Engineer: The target is a bacterial glutathione S-transferase: MKLWHCGGARSLRPLWALEELGLAYDLEVLPFPPRLLDKDFLKVNALGTVPYFTDGDTTLTESVAICQYLVDRYPSDGLGLAPGHPDYGDYLNWLHQADATLTFPQTIYLRYTAFEPAPEKLAVAKDYAKWFLARLRRLDAFLEERDYLVADRFTVADIAVGYALYLGRVLRLDDRYQPQTAAYLDRLLARPAFQRADARAPGFNPFPEGR

The starting design is a 94-residue minibinder: SKDFDEMLQLFKETIKSGLNDDDLIDIAKKIIKILKRDGNKKGVKKAKKYLKELQSGKVNDKERGKIQRGLQYLAFLFLRKDPEFTDVMFDNMT

Predicted starting complex, target first:
Amino acid sequence: MKLWHCGGARSLRPLWALEELGLAYDLEVLPFPPRLLDKDFLKVNALGTVPYFTDGDTTLTESVAICQYLVDRYPSDGLGLAPGHPDYGDYLNWLHQADATLTFPQTIYLRYTAFEPAPEKLAVAKDYAKWFLARLRRLDAFLEERDYLVADRFTVADIAVGYALYLGRVLRLDDRYQPQTAAYLDRLLARPAFQRADARAPGFNPFPEGR
Amino acid sequence: SKDFDEMLQLFKETIKSGLNDDDLIDIAKKIIKILKRDGNKKGVKKAKKYLKELQSGKVNDKERGKIQRGLQYLAFLFLRKDPEFTDVMFDNMT
């Protein structure tokens, strides 16, 4: 199996899952932004996005779908969750909201604060940061009595949501996290598999300190 | 433009690991030349400060990493003025 990865991008979700599972994989590390700096990449993925993932004849582009594919296809000591489990509905809901509800609003904030800053767009960017932070209310309540999202153990639901929270830290939105949510993120980023995945490529941070 | 293409290549070089002081000196000089043509006085001043630190021969690995990220950021600020660069960055984030 092969993963195309760019440091700090959503491709960190499946890379982290591969490290947690201990699976053998080939890694292609692309410069950020990959479409502009590696023009041959459009021949591999017509979307020009990362992640891109192959396993035999299977090809996937959605970071959370890759994580779910891996744990369903290559089961391990509980990184996934079986459909018969009582928490399965919550597991699916966390997986799907991780990108759609928690990650996407932050990309709008990033675009209009770092990539295309303009005074007239700042209000929109701030609204999307508020949108992200407001959508943490269920997660904050859930984590008051739990260390992990489902089944009292670490699963790819934690990887999916964990990346969304990690992005918020990169964007300097994490001073607004509830204490239990900040502690949860710290536990996830302390995992050796995350640290190995993150070390495979440097991320670009568009908000440099003290400059 | 020619300056855009050159700065894009410099940005790509600043992403690499294992750059030494001579590599960063070369990158800094080229960035300064582009930023001067662009009229970016603040960027030129900051890049000249990095160049002077590198030329002292007294930067450690931590300081070298900070300088590299600083040069990378100066290249980014130049490139993000072009919609072609920012559209590609947004496409890759979404």

Where do they meet?

Analyst: Binder helix 5 and its tail lie against the target's Arg10, Phe32 to Leu36, and the region around Arg111 and Phe115. Helix 4 reaches the target's Phe115, Phe204 and Pro208, while helix 1 touches its Leu36, Leu37 and Phe204. Every structure and outcome here is computed, not measured.

Engineer: Take the binder mutations S17M and V88A. Ser17, in a loop, has no steady contact; Val88, in helix 5, touches the target's Pro33, Arg35 and Leu36.

Analyst: This is a better predicted binder, and both carry forward. Met17 reaches target Pro202, while Ala88 keeps Pro33 and Leu36. Added nonpolar contact or a closer fit could be responsible.

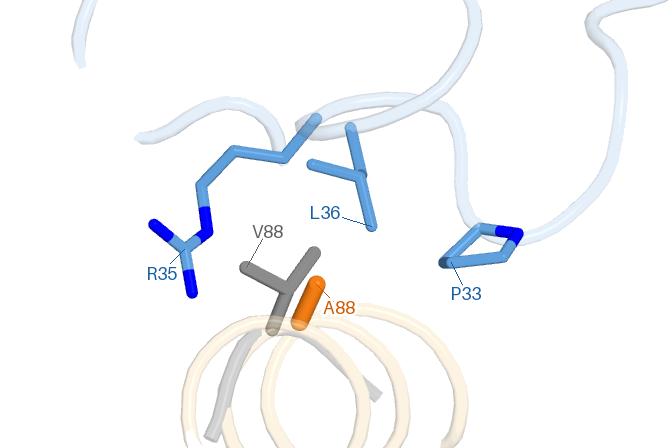
V88A beside target Pro33, Arg35 and Leu36, with the old side chain gray, the new one orange and target residues blue. In every panel, a dashed line is a polar contact in that particular model; the description keeps to bonds found in a majority of the models.

Engineer: What about L8P, F11I and F90V? Leu8 touches target Leu36 and Leu37, Phe11 meets Phe204, and Phe90 meets Ile108 and Arg111.

Analyst: Predicted binding is about level, so none is kept. Pro8 retains target Leu37, Ile11 only grazes it, and Val90 retains Arg111. The thinner contacts don't explain the tie.

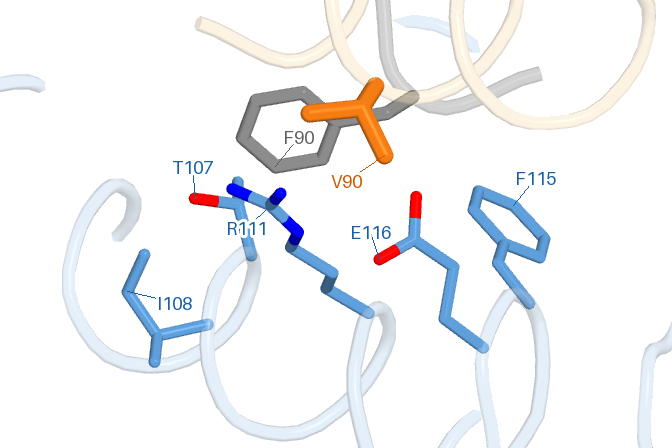
F90V near target Ile108 and Arg111.

Engineer: And R80A? Arg80, in helix 4, hydrogen-bonds to the target's Ala114 backbone and rests against Pro117.

Analyst: That gives a poorer predicted binder. Ala80 merely brushes target Phe115, so arginine's reach and hydrogen bond probably matter.

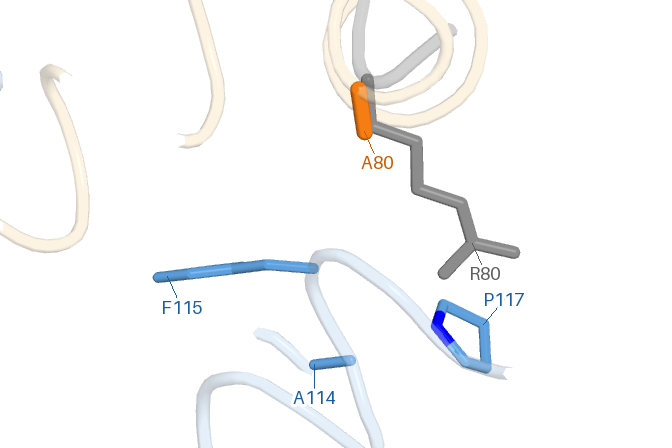
R80A with target Ala114, Phe115 and Pro117.

Engineer: Y73F removes a hydroxyl from a helix 4 ring lying along target Pro206, Phe207 and Pro208. What follows?

Analyst: A comparable predicted binder, so Tyr73 stays. Phe73 still touches both prolines, suggesting the hydroxyl adds little.

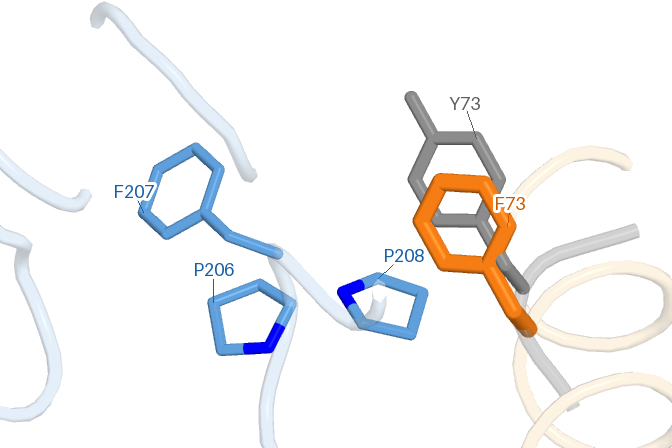
Y73F beside target Pro206, Phe207 and Pro208.

Engineer: How do F76S, R80H and E84K fare? Phe76 contacts target Phe115 and Phe204, Arg80 holds the Ala114 backbone, and Glu84 touches Leu36.

Analyst: The design is a far poorer predicted binder, with no reliable placement on the target. Losing aromatic packing and arginine's hydrogen bond is a plausible cause, though the three effects can't be separated.

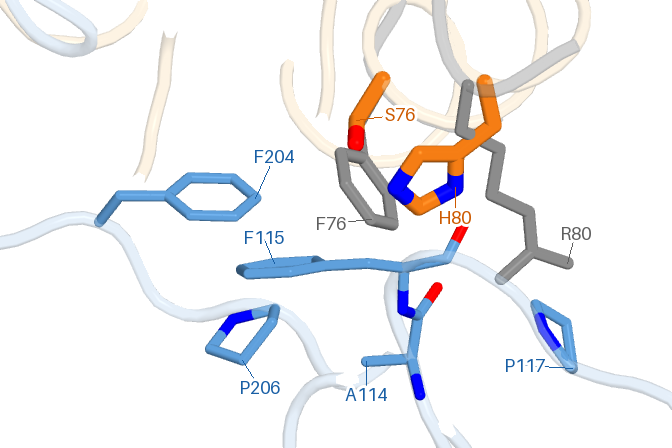
R80H and F76S laid onto the earlier design's pose, near target Ala114, Phe115 and Phe204.

Engineer: Suppose R80W replaces that same arginine, and A88F replaces the alanine against target Pro33 and Leu36.

Analyst: It is a much poorer predicted binder, and its position is too uncertain to read contacts. Either large ring might crowd the interface.

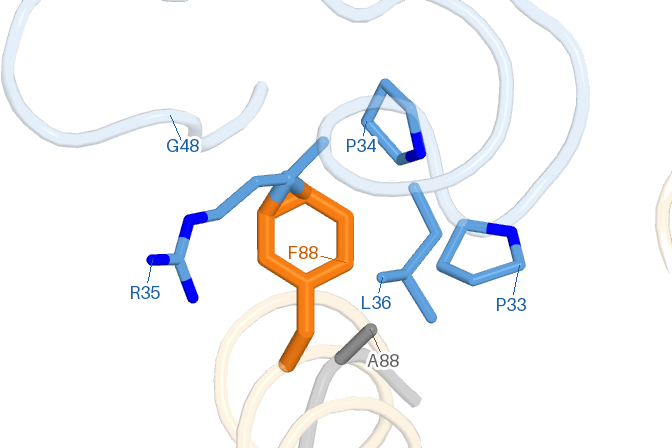
A88F near target Pro33, Arg35 and Leu36.

Engineer: And L8F, E84Y and N92H? Leu8 touches target Leu36 and Leu37, and Glu84 touches Leu36. Asn92 lies against target Phe32 to Pro34 and hydrogen-bonds to the Gly48 backbone.

Analyst: Together they make a far poorer predicted binder, without a trustworthy pose. All three add bulk, which may not fit, but none can be singled out.

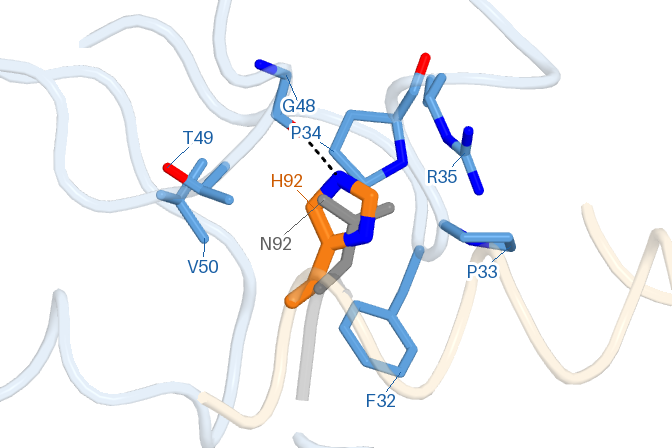
N92H among target Phe32, Pro33, Pro34 and Gly48.

Engineer: R69E reverses a charge in helix 4, where Arg69 has no lasting target contact. What happens?

Analyst: It is a better predicted binder and becomes the best design so far. Glu69 hydrogen-bonds to target Asn205 and touches Pro208, while binder Lys46 gains a salt bridge to target Glu209. The carboxylate likely suits the asparagine's amide as a hydrogen-bond acceptor.

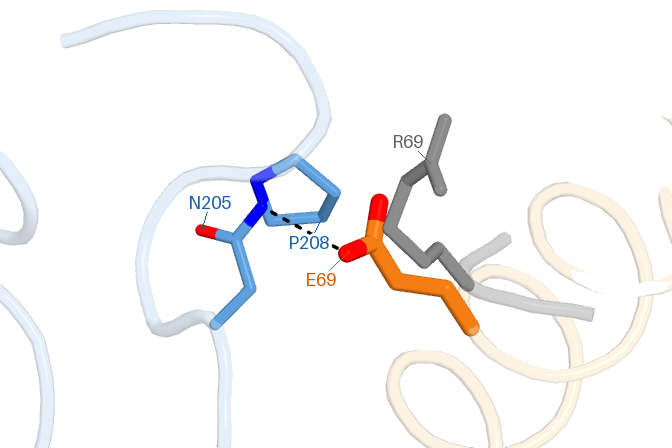
R69E with target Asn205 and Pro208.

Engineer: Consider M17V, E69Q and Q72W. Met17 touches target Pro202, Glu69 bonds to Asn205, and Gln72 lies against Phe204.

Analyst: The result is a far poorer predicted binder. Val17 and Gln69 scarcely reach their partners. Trp72 contacts target Phe204, but binder Phe11 and Phe76 lose it, so the tryptophan may displace useful packing.

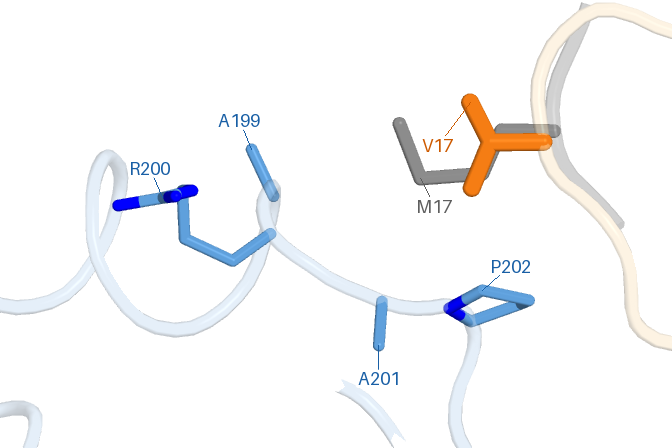
M17V beside target Ala199 to Pro202.

Engineer: What does F90L do? Phe90, in helix 5, sits against target Ile108 and Arg111.

Analyst: It yields a better predicted binder and is kept. Leu90 contacts target Leu110, Arg111 and Phe115. A flexible aliphatic side chain seems to fit this largely nonpolar patch better than a flat ring.

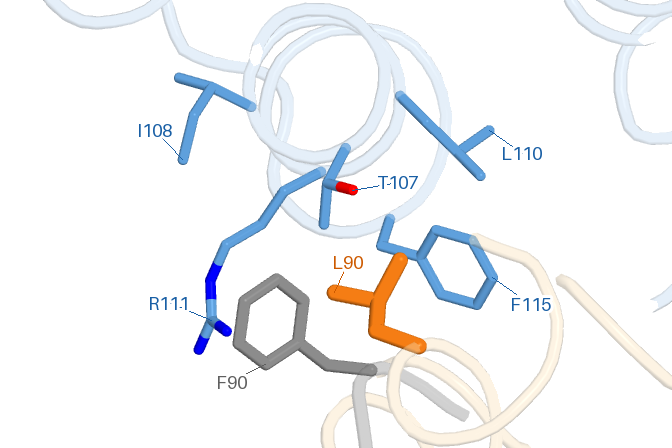
F90L among target Ile108, Leu110, Arg111 and Phe115.

Engineer: Now I15Q, F85V and D91P. Ile15 touches target Phe32 and Pro202, and Phe85 touches Pro33 and Leu36. Asp91 forms a salt bridge with target Arg35, touches Thr49 and bonds through its backbone to Arg10.

Analyst: This is a better predicted binder, and all three join the best design so far. Gln15 hydrogen-bonds to the target's Phe32 backbone, Val85 only skims Leu36, and Pro91 keeps the Arg10 bond without the salt bridge. The new hydrogen bond or proline's rigidity may outweigh the losses.

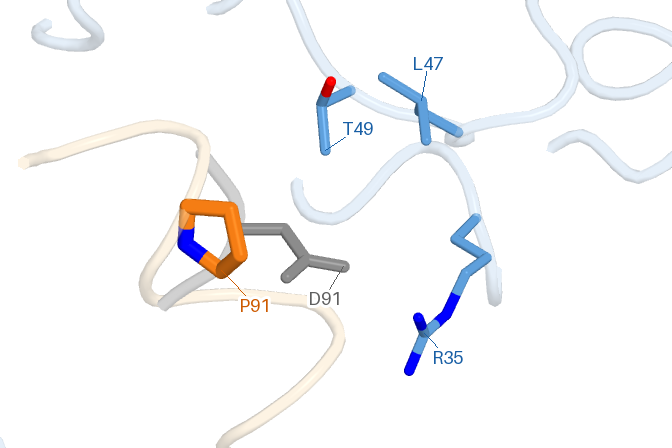
D91P near target Arg35, Leu47 and Thr49.

Engineer: And L90V? Leu90 now touches target Thr107, Leu110, Arg111 and Phe115.

Analyst: Valine makes it a poorer predicted binder. It retains only Arg111 and Phe115, and is probably too short to fill the patch.

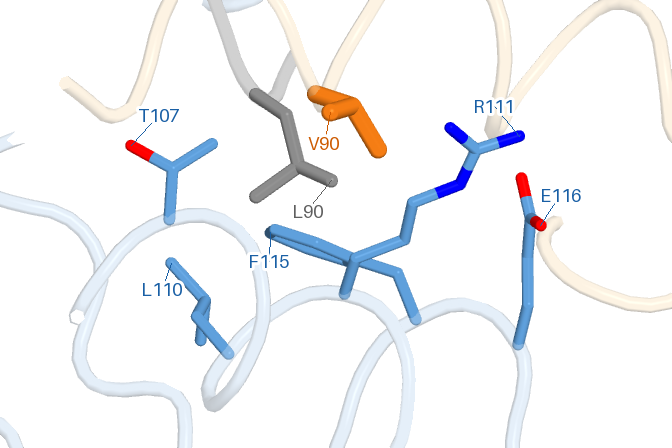
L90V with target Thr107, Leu110, Arg111 and Phe115.

Engineer: What of F76M with T94F? Phe76 contacts target Ala114, Phe115 and Phe204. The binder's terminal Thr94 hydrogen-bonds to target Thr107 and touches Leu167.

Analyst: That pair is a much poorer predicted binder. Met76 loses target Ala114. Phe94 reaches Gly8, Ala9, Arg10 and Leu110 but gives up the Thr107 bond. Extra contacts apparently don't compensate for the lost ring or polar bond.

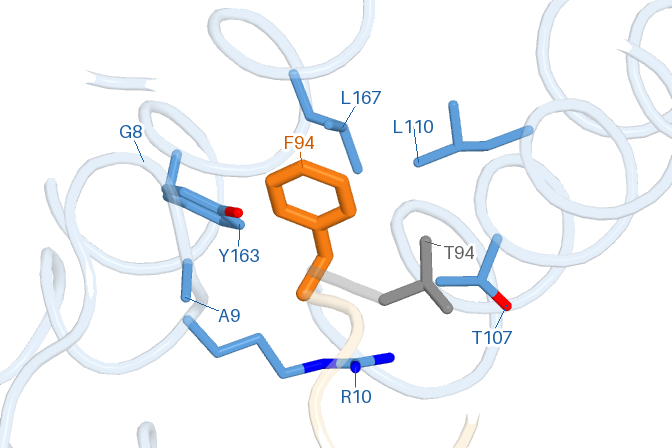
T94F among target Gly8, Ala9, Thr107 and Leu167.

Engineer: How about M93I? Met93 nestles against target Phe32, Leu110 and Phe204, with its backbone bonded to Tyr163.

Analyst: It is neither a better nor a poorer predicted binder, so Met93 stays. Ile93 trades target Phe204 for Leu167 and keeps the rest, suggesting either hydrophobic shape serves.

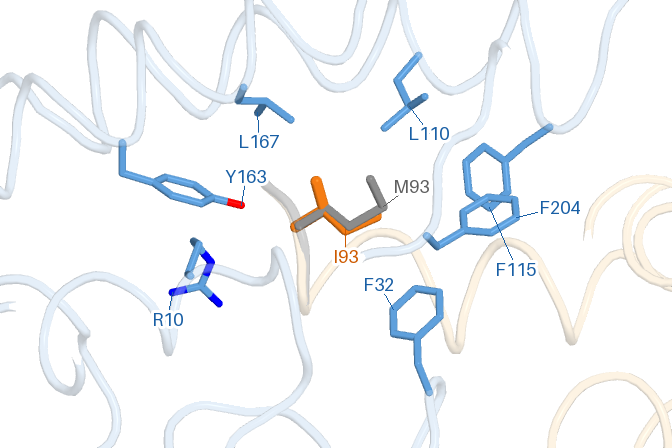
M93I among target Phe32, Leu110, Leu167 and Phe204.

Engineer: And A88K, where alanine now meets target Pro33, Arg35 and Leu36?

Analyst: A far poorer predicted binder results. Lys88 loses Pro33 and puts a long, positive side chain against Arg35, so crowding and repulsion are both plausible.

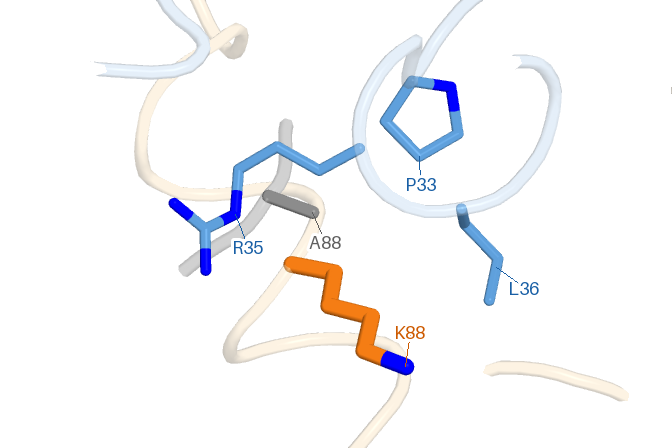
A88K beside target Pro33, Arg35 and Leu36.

Engineer: Take E69R and N92D. Glu69 contacts target Asn205 and Pro208. Asn92 now bonds to the target's Arg10 and Val50 backbones and touches Phe32 and Thr49.

Analyst: This design is a poorer predicted binder. Arg69 finds no steady partner, whereas Asp92 keeps asparagine's contacts. That agrees with the earlier preference for Glu69, though the new charge at 92 may also cost something.

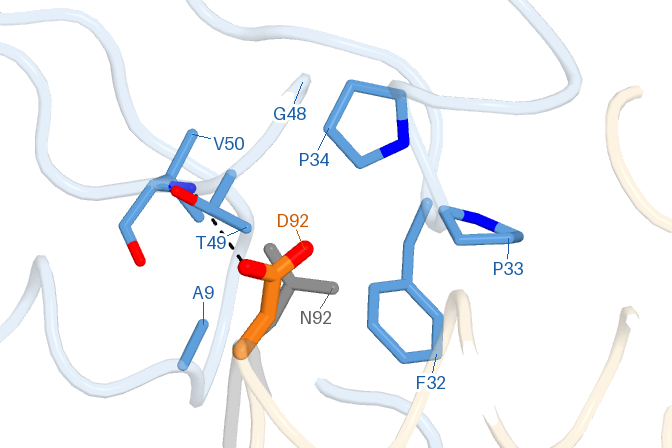
N92D near target Phe32, Thr49 and Val50.

Engineer: What about D87M and L90Q? Asp87 only grazes target Arg35, while Leu90 spans Thr107, Leu110, Arg111 and Phe115.

Analyst: They give a poorer predicted binder, in a shifted pose. Met87 makes only glancing contacts. Gln90 hydrogen-bonds to target Arg111 but loses the other three partners, perhaps because a polar amide replaces leucine's packing badly.

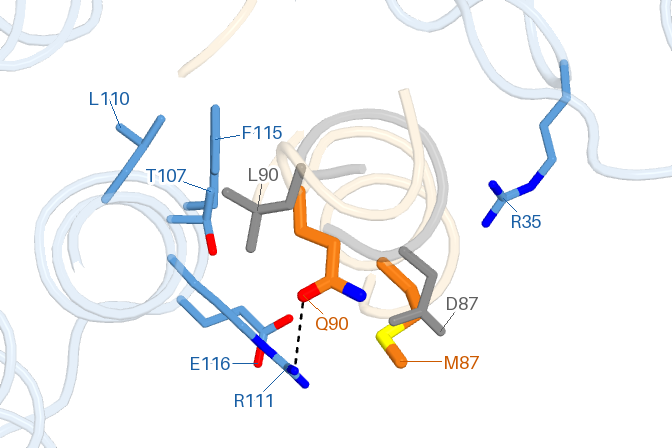
L90Q and D87M with target Arg35, Leu110, Arg111 and Phe115.

Engineer: And Y73H with M89A? Tyr73 touches target Pro208; Met89 touches Phe32, Pro33 and Phe115.

Analyst: Predicted binding hardly changes, and neither is kept. Both replacements retain those partners, so methionine's length seems dispensable.

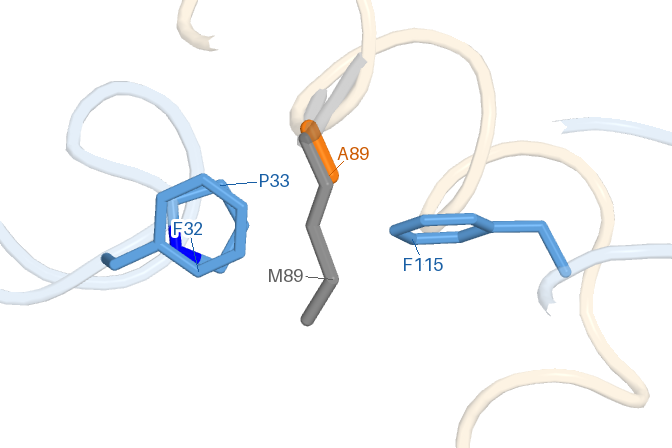
M89A beside target Phe32, Pro33 and Phe115.

Engineer: How do the designs compare overall?

Analyst: The best carries I15Q, S17M, R69E, F85V, V88A, F90L and D91P, and is a far better predicted binder than the start, with a confidently modelled interface. Its sequence is: SKDFDEMLQLFKETQKMGLNDDDLIDIAKKIIKILKRDGNKKGVKKAKKYLKELQSGKVNDKERGKIQEGLQYLAFLFLRKDPEVTDAMLPNMT

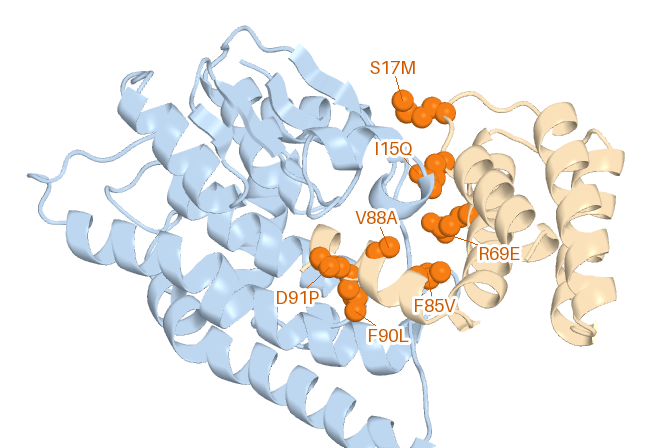
The whole final complex, with the target pale blue, the binder pale orange and side chains that differ from the start as orange spheres.

Engineer: What does this target want from a binder?

Analyst: Single mutations give the clearest guidance. The predictions favor glutamate at binder position 69 for target Asn205, arginine at 80 for the target's Ala114 backbone, a small residue at 88 against its Pro33 to Leu36, and leucine at 90 for its Leu110, Arg111 and Phe115 patch.

Combined mutations suggest, less firmly, keeping the binder's aromatic Phe76, nonpolar Met17, and hydrogen-bonding Gln15, Asn92 and Thr94. Binder position 73 tolerates other rings, 89 accepts alanine, and 93 accepts isoleucine.

The predictions disfavor arginine at 69, alanine at 80, lysine at 88, and valine or phenylalanine in place of Leu90. Added bulk at 72, 88, 92 or 94 and a polar residue at 90 also appear only in poorer predicted binders, though mostly alongside other mutations.